Mutational analysis of a nanobody designed against a DUF2914 domain-containing protein

The target is a DUF2914 domain-containing protein from Nitrospirales.

Target sequence: MITPALAQSDFFVKKVVLSEEVKNRTPEGIFKPPAYCEKDKNGQAAIPVVQTSQTSQVMFWTKVEATTKGKIRHSWHHKTDGKWTKISEVNIPIQPSPGYRMWSMKSLHPGIHTGEWMIVVAPSKEPDRILCIARFTVK

Starting nanobody, numbered sequentially along the chain: EVQLVESGGGLVQPGRSLTLSCAASGFTVSSYTLGWYRQAPGKQRELVAAINGGKIYYADSVKGRFTISRDNAKNSIYLQMNSLRPEDTALYYCAADDDDDLEEYWGQGTQVTVSS

Here is the predicted structure of the unmutated complex.
């Protein structure tokens, strides 16, 4: 069945993966349990746990449906003193696609980066229009 | 083993038409996101057209001129390129995206050159 294109949004995050690395546009060393966007949460899904004893980095890989070109922002936040602090952001170009592959990375330092993390995905021109929030814990 | 083989490229004059074909083996084309990408010298590879189930995507620069189609019986996809322009000159690739395995498969490409 063919759906008219007039109902499509500009960007839609179809899939997210947290992994040790990305090789040939594909995540490798995927952390468990699997990452997800909070909008897709079923209420009982656990978030990934990243062990600094196993890796010194986290790759955040996404597959994004796009009806227009633009840029997508990955904003990395760490919870310190009960508050979320933006640690870094990356603005990544995107082209029209049924599933554009894009990713960003955060290096982890034991003792500094342990705790709760989230990555906020939004159009770069509209950072308050949230497309996805993915959470993970670093131990 | 997954294989994608493009054919139909060539040298054509502006305003003419070409049909590209992509024959797939090792998977059923109806089960994947299939697409045509192109890369001109010195430019990034860009999506031209894609089909996923009943949903079709086109780059703005080709919309209204190019048509992607799928033939499940021949396990193939096609790109009908009408009203060709010099800026359509590129190496054209067929690609398949297997969401379940995170795998992405590419053909070797077929050259399209639009020049008088």
């Amino acid at each position: 069945m063919i759906t008219p294109a007039l109902a499509q949004s500009d960007f839609f995050v179809k899939k997210v993966v947290l992994s040790e690395e990305v090789k040939n546009r594909t995540p490798e060393g995927i952390f468990k349990p699997p990452a997800y966007c909070e909008k897709d949460k079923n209420g009982q899904a656990a978030i990934p746990v990243v062990q600094t004893s196993q890796t010194s980095q986290v790759m955040f890989w996404t597959k994004v449906e796009a009806t227009t070109k633009g840029k997508i922002r990955h904003s990395w936040h760490h919870k310190t003193d009960g508050k979320w602090t933006k640690i870094s952001e990356v603005n990544i170009p995107i082209q029209p696609s049924p599933g554009y592959r894009m990713w960003s990375m955060k290096s982890l330092h034991p003792g500094i980066h342990t705790g709760e993390w989230m990555i906020v995905v939004a159009p770069s021109k509209e950072p308050d229009r949230i497309l996805c929030i993915a959470r993970f814990t670093v131990k | 083993e997954v294989q994608l083989v493009e054919s139909g490229g060539g040298l054509v004059q502006p305003g003419r038409s070409l049909t590209l074909s992509c024959a797939a083996s090792g998977f059923t084309v109806s089960s994947y996101t299939l697409g045509w990408y192109r890369q001109a010298p010195g430019k990034q590879r860009e999506l031209v057209a894609a089909i996923n189930g009943g949903k079709i995507y086109y780059a703005d620069s080709v919309k209204g001129r190019f048509t992607i189609s799928r033939d499940n019986a021949k396990n193939s996809i096609y790109l009908q390129m009408n009203s060709l322009r010099p800026e359509d000159t590129a190496l054209y690739y067929c690609a398949a995206d297997d969401d379940d395995d995170l795998e992405e498969y590419w053909g070797q490409g077929t050259q399209v050159t639009v020049s008088s």

All structures and binding effects described here are computed rather than measured.

If D101G is made in the starting template, binding is likely to be better. Asp101, in the binder's CDR3, has no lasting contact with the target, whereas Gly101 forms a backbone hydrogen bond to target Lys63, and binder Asp98 gains one as well. The flexibility of glycine may let the loop settle against this lysine. The mutant becomes the template.

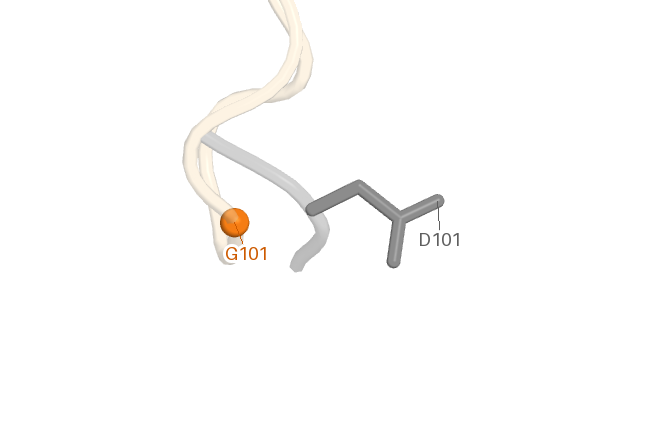
D101G, with the old side chain in gray and the new residue in orange; target residues, blue in close-ups, are too distant to appear here. Only one of the repeated predictions is pictured each time, with dashes for its possible hydrogen bonds; the discussion ignores those that don't recur across predictions.

The Y58E mutant is classified as affinity-neutral in the prediction. Tyrosine and glutamate at this CDR2 position both only graze target Pro96. Binder Leu47 gains a backbone hydrogen bond to target Gln95, and binder Tyr57 reaches target Ala66, without evident benefit. The template keeps Tyr58.

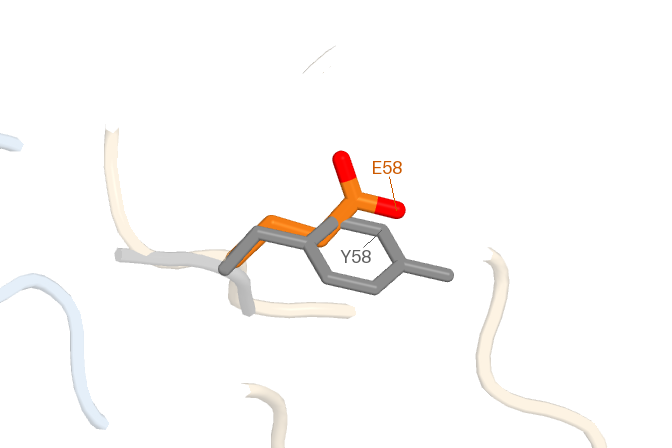
Y58E, with no target residue near enough to be drawn.

For L102W, the predicted result is poorer binding. Leu102 in CDR3 rests against target Lys15, Pro27 and Trp61 and forms a backbone hydrogen bond to target Arg101. Tryptophan keeps these partners and adds target Val17, Thr26 and Ile30, but the binder shifts: its Leu47, Ala50 and Asn52 leave target Ser97 and Pro98, while its Tyr37 meets that loop instead. The bulky indole seems to fit only at a cost elsewhere, and Leu102 stays.

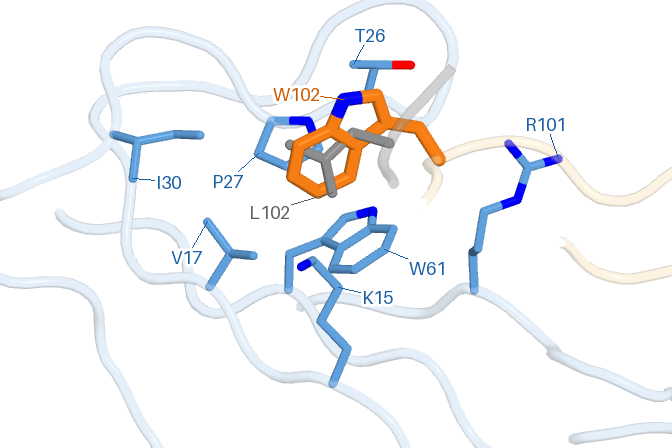
L102W among target Lys15, Val17, Thr26, Pro27, Ile30, Trp61 and Arg101.

After L34M/A59L, the computed affinity is higher. Position 34 in CDR1 makes no persistent target contact as leucine or methionine. In CDR2, Ala59 scarcely reaches target Gln95, whereas the longer Leu59 lies against it. This added packing is a plausible cause, although neither mutation is tested alone. Both enter the template.

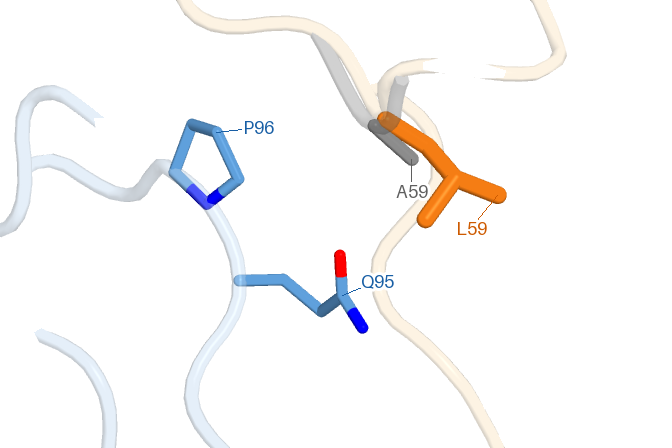
A59L beside target Gln95 and Pro96.

Computationally, the binder carrying Y57L binds far less favorably than the template. Tyr57 in CDR2 hydrogen-bonds to target Glu65 and covers target Pro96, Ser97 and Pro98. Leucine retains only Ser97 among these and picks up target Ile2. Binder Asn52 also loses target Pro98, while binder Glu104 gains packing against target Arg25. Aromatic rings stack well on proline, so losing the ring along with its hydroxyl probably explains the decline. The mutation is dropped.

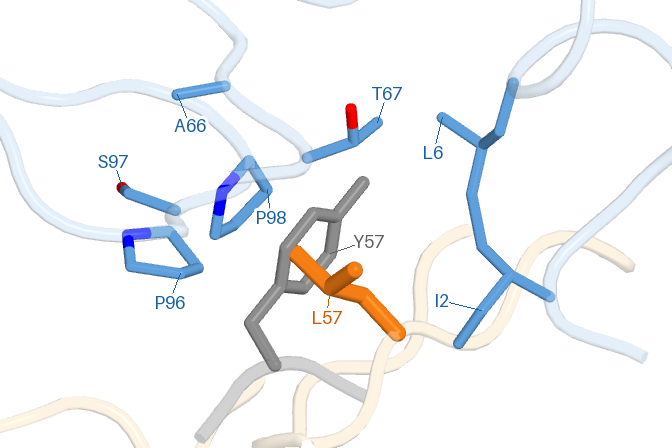
Y57L with target Ile2, Leu6, Ala66, Thr67 and Pro96 to Pro98.

Engineered into the template, T33I is predicted to tighten binding. Threonine and isoleucine at this CDR1 position both sit against target Pro98, but isoleucine offers a larger, wholly nonpolar surface that presumably suits the proline ring better. Binder Tyr57 also gains contact with target Ala66. Ile33 is carried forward.

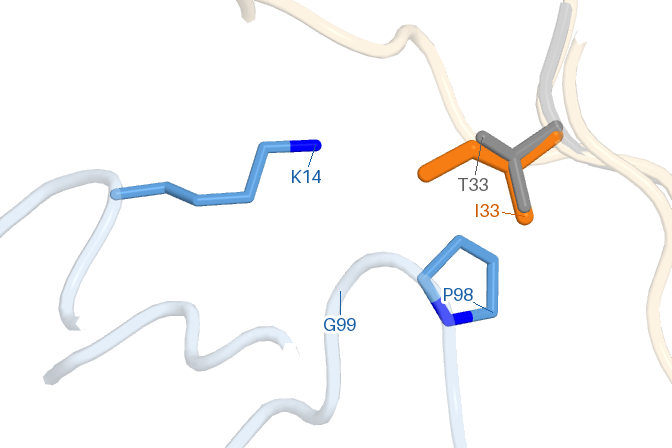
T33I near target Lys14, Pro98 and Gly99.

If D99Y is made, binding is likely to be poorer. Asp99 in CDR3 forms a salt bridge with target Lys14 and a backbone hydrogen bond to target Lys63. Tyrosine preserves the backbone bond and lies along Lys14, hydrogen-bonding to it, but this neutral contact apparently cannot replace the charge pair. Asp99 is retained.

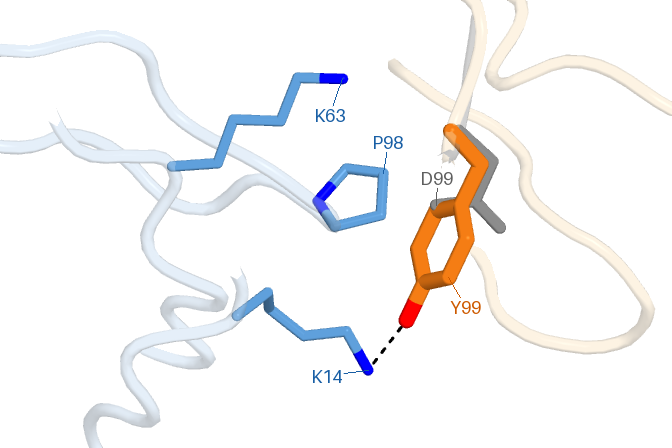
D99Y with target Lys14, Lys63 and Pro98.

The prediction classes the D97M/D100F mutant as strongly affinity-reducing. In the template's CDR3, Asp97 forms salt bridges with target Lys63 and Arg101, while Asp100 only brushes target Lys15. The mutant cannot be placed reliably on the target, so its contacts are unknown. Loss of the charge at 97 is the likelier cause, but the mutations are not separated, and neither is kept.

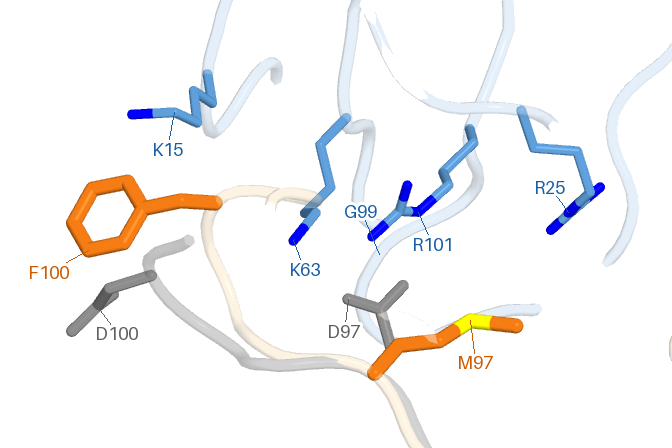
D97M/D100F laid onto the template's pose, with target Lys15, Arg25, Lys63, Gly99 and Arg101.

The expected outcome of Y57M/L102Q is much poorer binding. No dependable model of the complex emerges. Methionine lacks the ring and hydroxyl that binder Tyr57 presents to the target's prolines and Glu65, and glutamine puts a polar amide where binder Leu102 meets target Pro27 and Trp61. Either change could contribute, and the template stands.

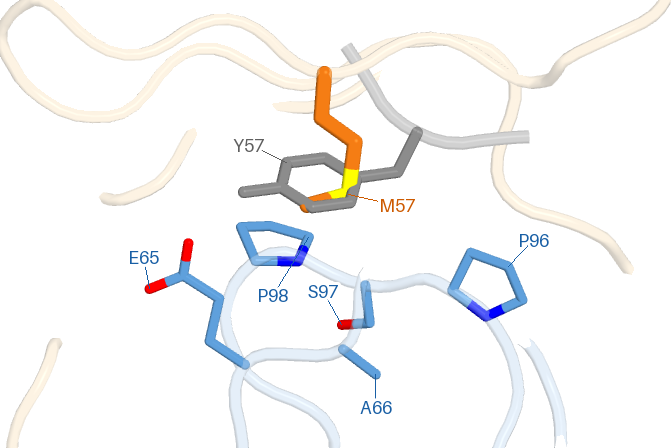
Y57M with target Glu65, Ala66 and Pro96 to Pro98.

After Y57T, the modelled affinity is lower. Of the tyrosine's target partners, the short threonine keeps only Pro96, giving up Glu65, Ala66, Ser97 and Pro98. Binder Leu59 also parts from target Gln95, although binder Glu104 gains packing against target Arg25. The contacts do not explain why the penalty is milder than with leucine. Tyr57 remains.

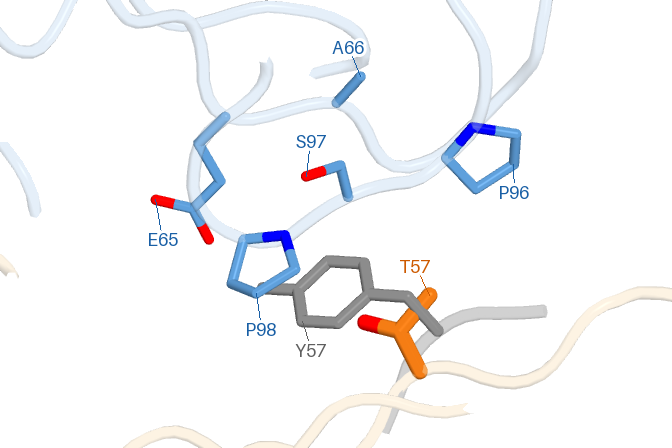
Y57T beside target Glu65, Ala66 and Pro96 to Pro98.

In the computation, the binder carrying E104K compares very unfavorably with the template. Glu104 in CDR3 forms salt bridges with target Arg25 and Arg101, and the mutant yields no trustworthy bound arrangement. Lysine would bring a positive charge to these arginines, probably turning attraction into repulsion. The mutation is not adopted.

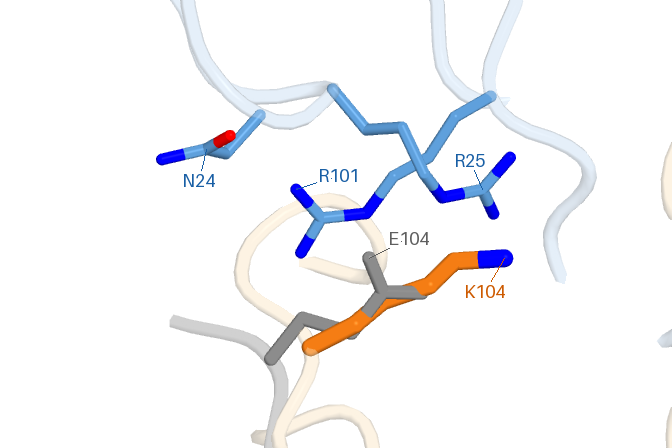
E104K laid onto the template's pose, near target Asn24, Arg25 and Arg101.

Introduced into the template, L102Y is predicted to preserve binding. Tyrosine keeps the leucine's contacts and extends to target Val17 and Ile30. Binder Asp99 gains a salt bridge with target Lys63, and binder Asp100 a backbone hydrogen bond to target Lys15. The site seems to accommodate this ring more easily than the larger indole, yet the added contacts bring no clear advantage. The template keeps Leu102.

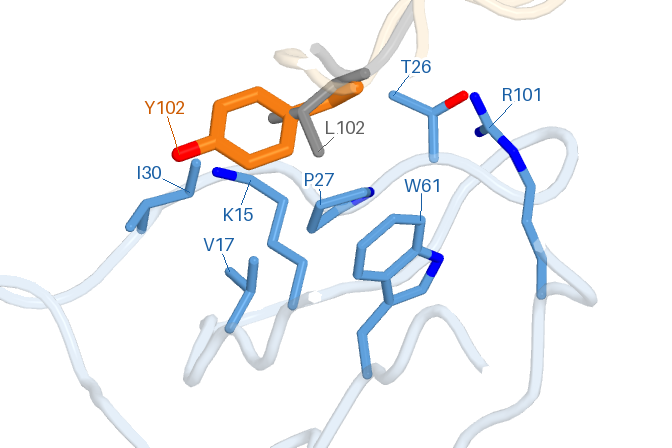
L102Y among target Lys15, Val17, Thr26, Pro27, Ile30, Trp61 and Arg101.

If Y57F/D97R is made, binding is likely to be far poorer. The mutant's position on the target is too uncertain for contacts to be assigned. Phenylalanine keeps the ring but lacks the hydroxyl for target Glu65, and arginine reverses the charge facing target Lys63 and Arg101. Repulsion is a reasonable explanation, but the cost of losing the hydroxyl alone is unknown. Both mutations are discarded.

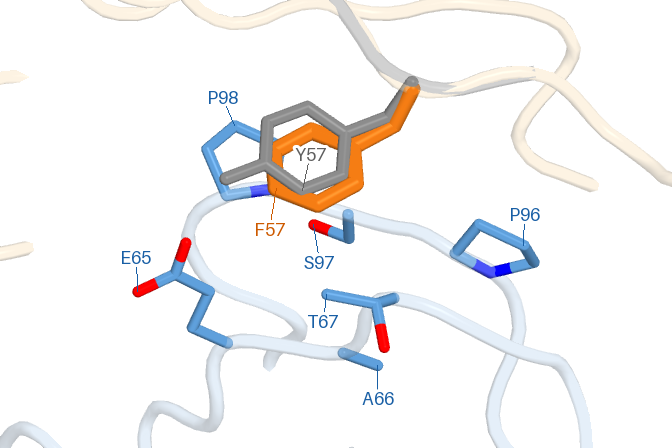
Y57F laid onto the template's pose, with target Glu65 to Thr67 and Pro96 to Pro98.

The Y57G mutant is predicted to be strongly affinity-reducing. Glycine removes the entire side chain that spans target Glu65, Ala66 and the Pro96 to Pro98 loop, and no credible complex is obtained. Added backbone freedom may also unsettle CDR2. The template is unchanged.

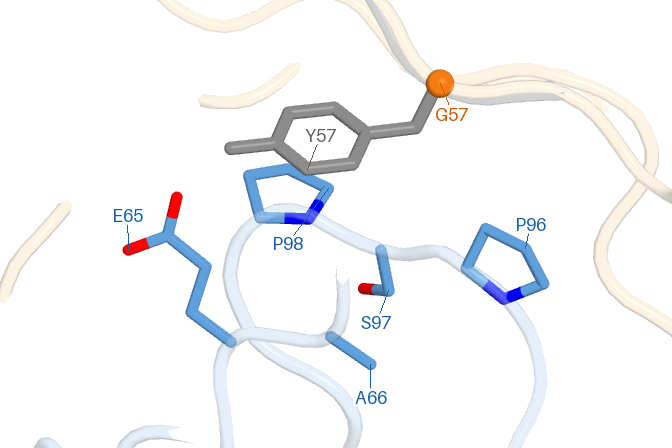
Y57G laid onto the template's pose, with target Glu65, Ala66 and Pro96 to Pro98.

For D100Q, the computed result is essentially unaffected binding. Aspartate and glutamine alike make only glancing contact with target Lys15, which suggests that this CDR3 charge contributes little. Asp100 stays.

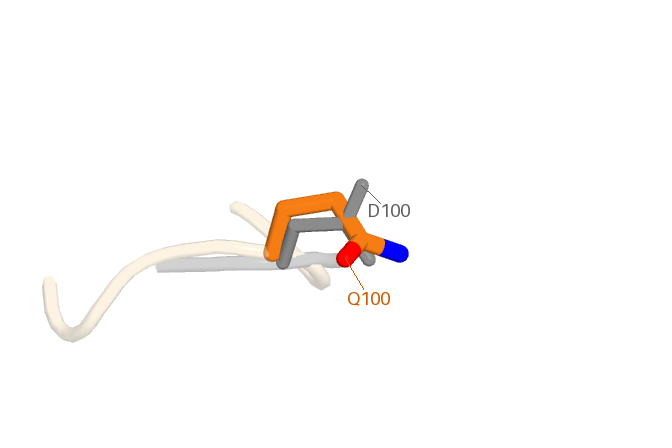
D100Q, with no target residue close enough to be shown.

The best design overall carries T33I/L34M/A59L/D101G. It is predicted to bind far better than the starting nanobody, and its interface is modelled with moderate confidence.

Final sequence: EVQLVESGGGLVQPGRSLTLSCAASGFTVSSYIMGWYRQAPGKQRELVAAINGGKIYYLDSVKGRFTISRDNAKNSIYLQMNSLRPEDTALYYCAADDDDGLEEYWGQGTQVTVSS

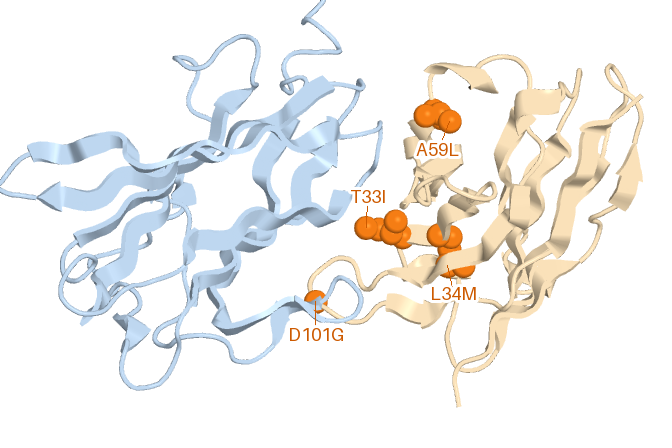
The final complex, with the target in pale blue, the binder in pale orange and the side chains that differ from the start as orange spheres.

The predictions favor a binder that covers the target's Gln95 to Pro98 loop with nonpolar and aromatic side chains. Binder Tyr57 is central, combining a ring against the prolines with a hydrogen bond to target Glu65, which also pairs with binder Lys55. Isoleucine is preferred to threonine at binder position 33, and Leu59, favored in combination with Met34, extends the contact to target Gln95.

In CDR3, the predictions favor acidic residues where they meet the target's basic ones: binder Asp97 with Lys63 and Arg101, Asp99 with Lys14, and Glu104 with Arg25 and Arg101. They also favor glycine at binder position 101 and leucine or tyrosine at 102, against target Pro27 and Trp61. Binder positions 58 and 100 tolerate the substitutions tried. The changes to avoid are a nonaromatic residue at 57, loss or reversal of the paired negative charges, and tryptophan at 102, which touches more of the target yet lowers the predicted affinity.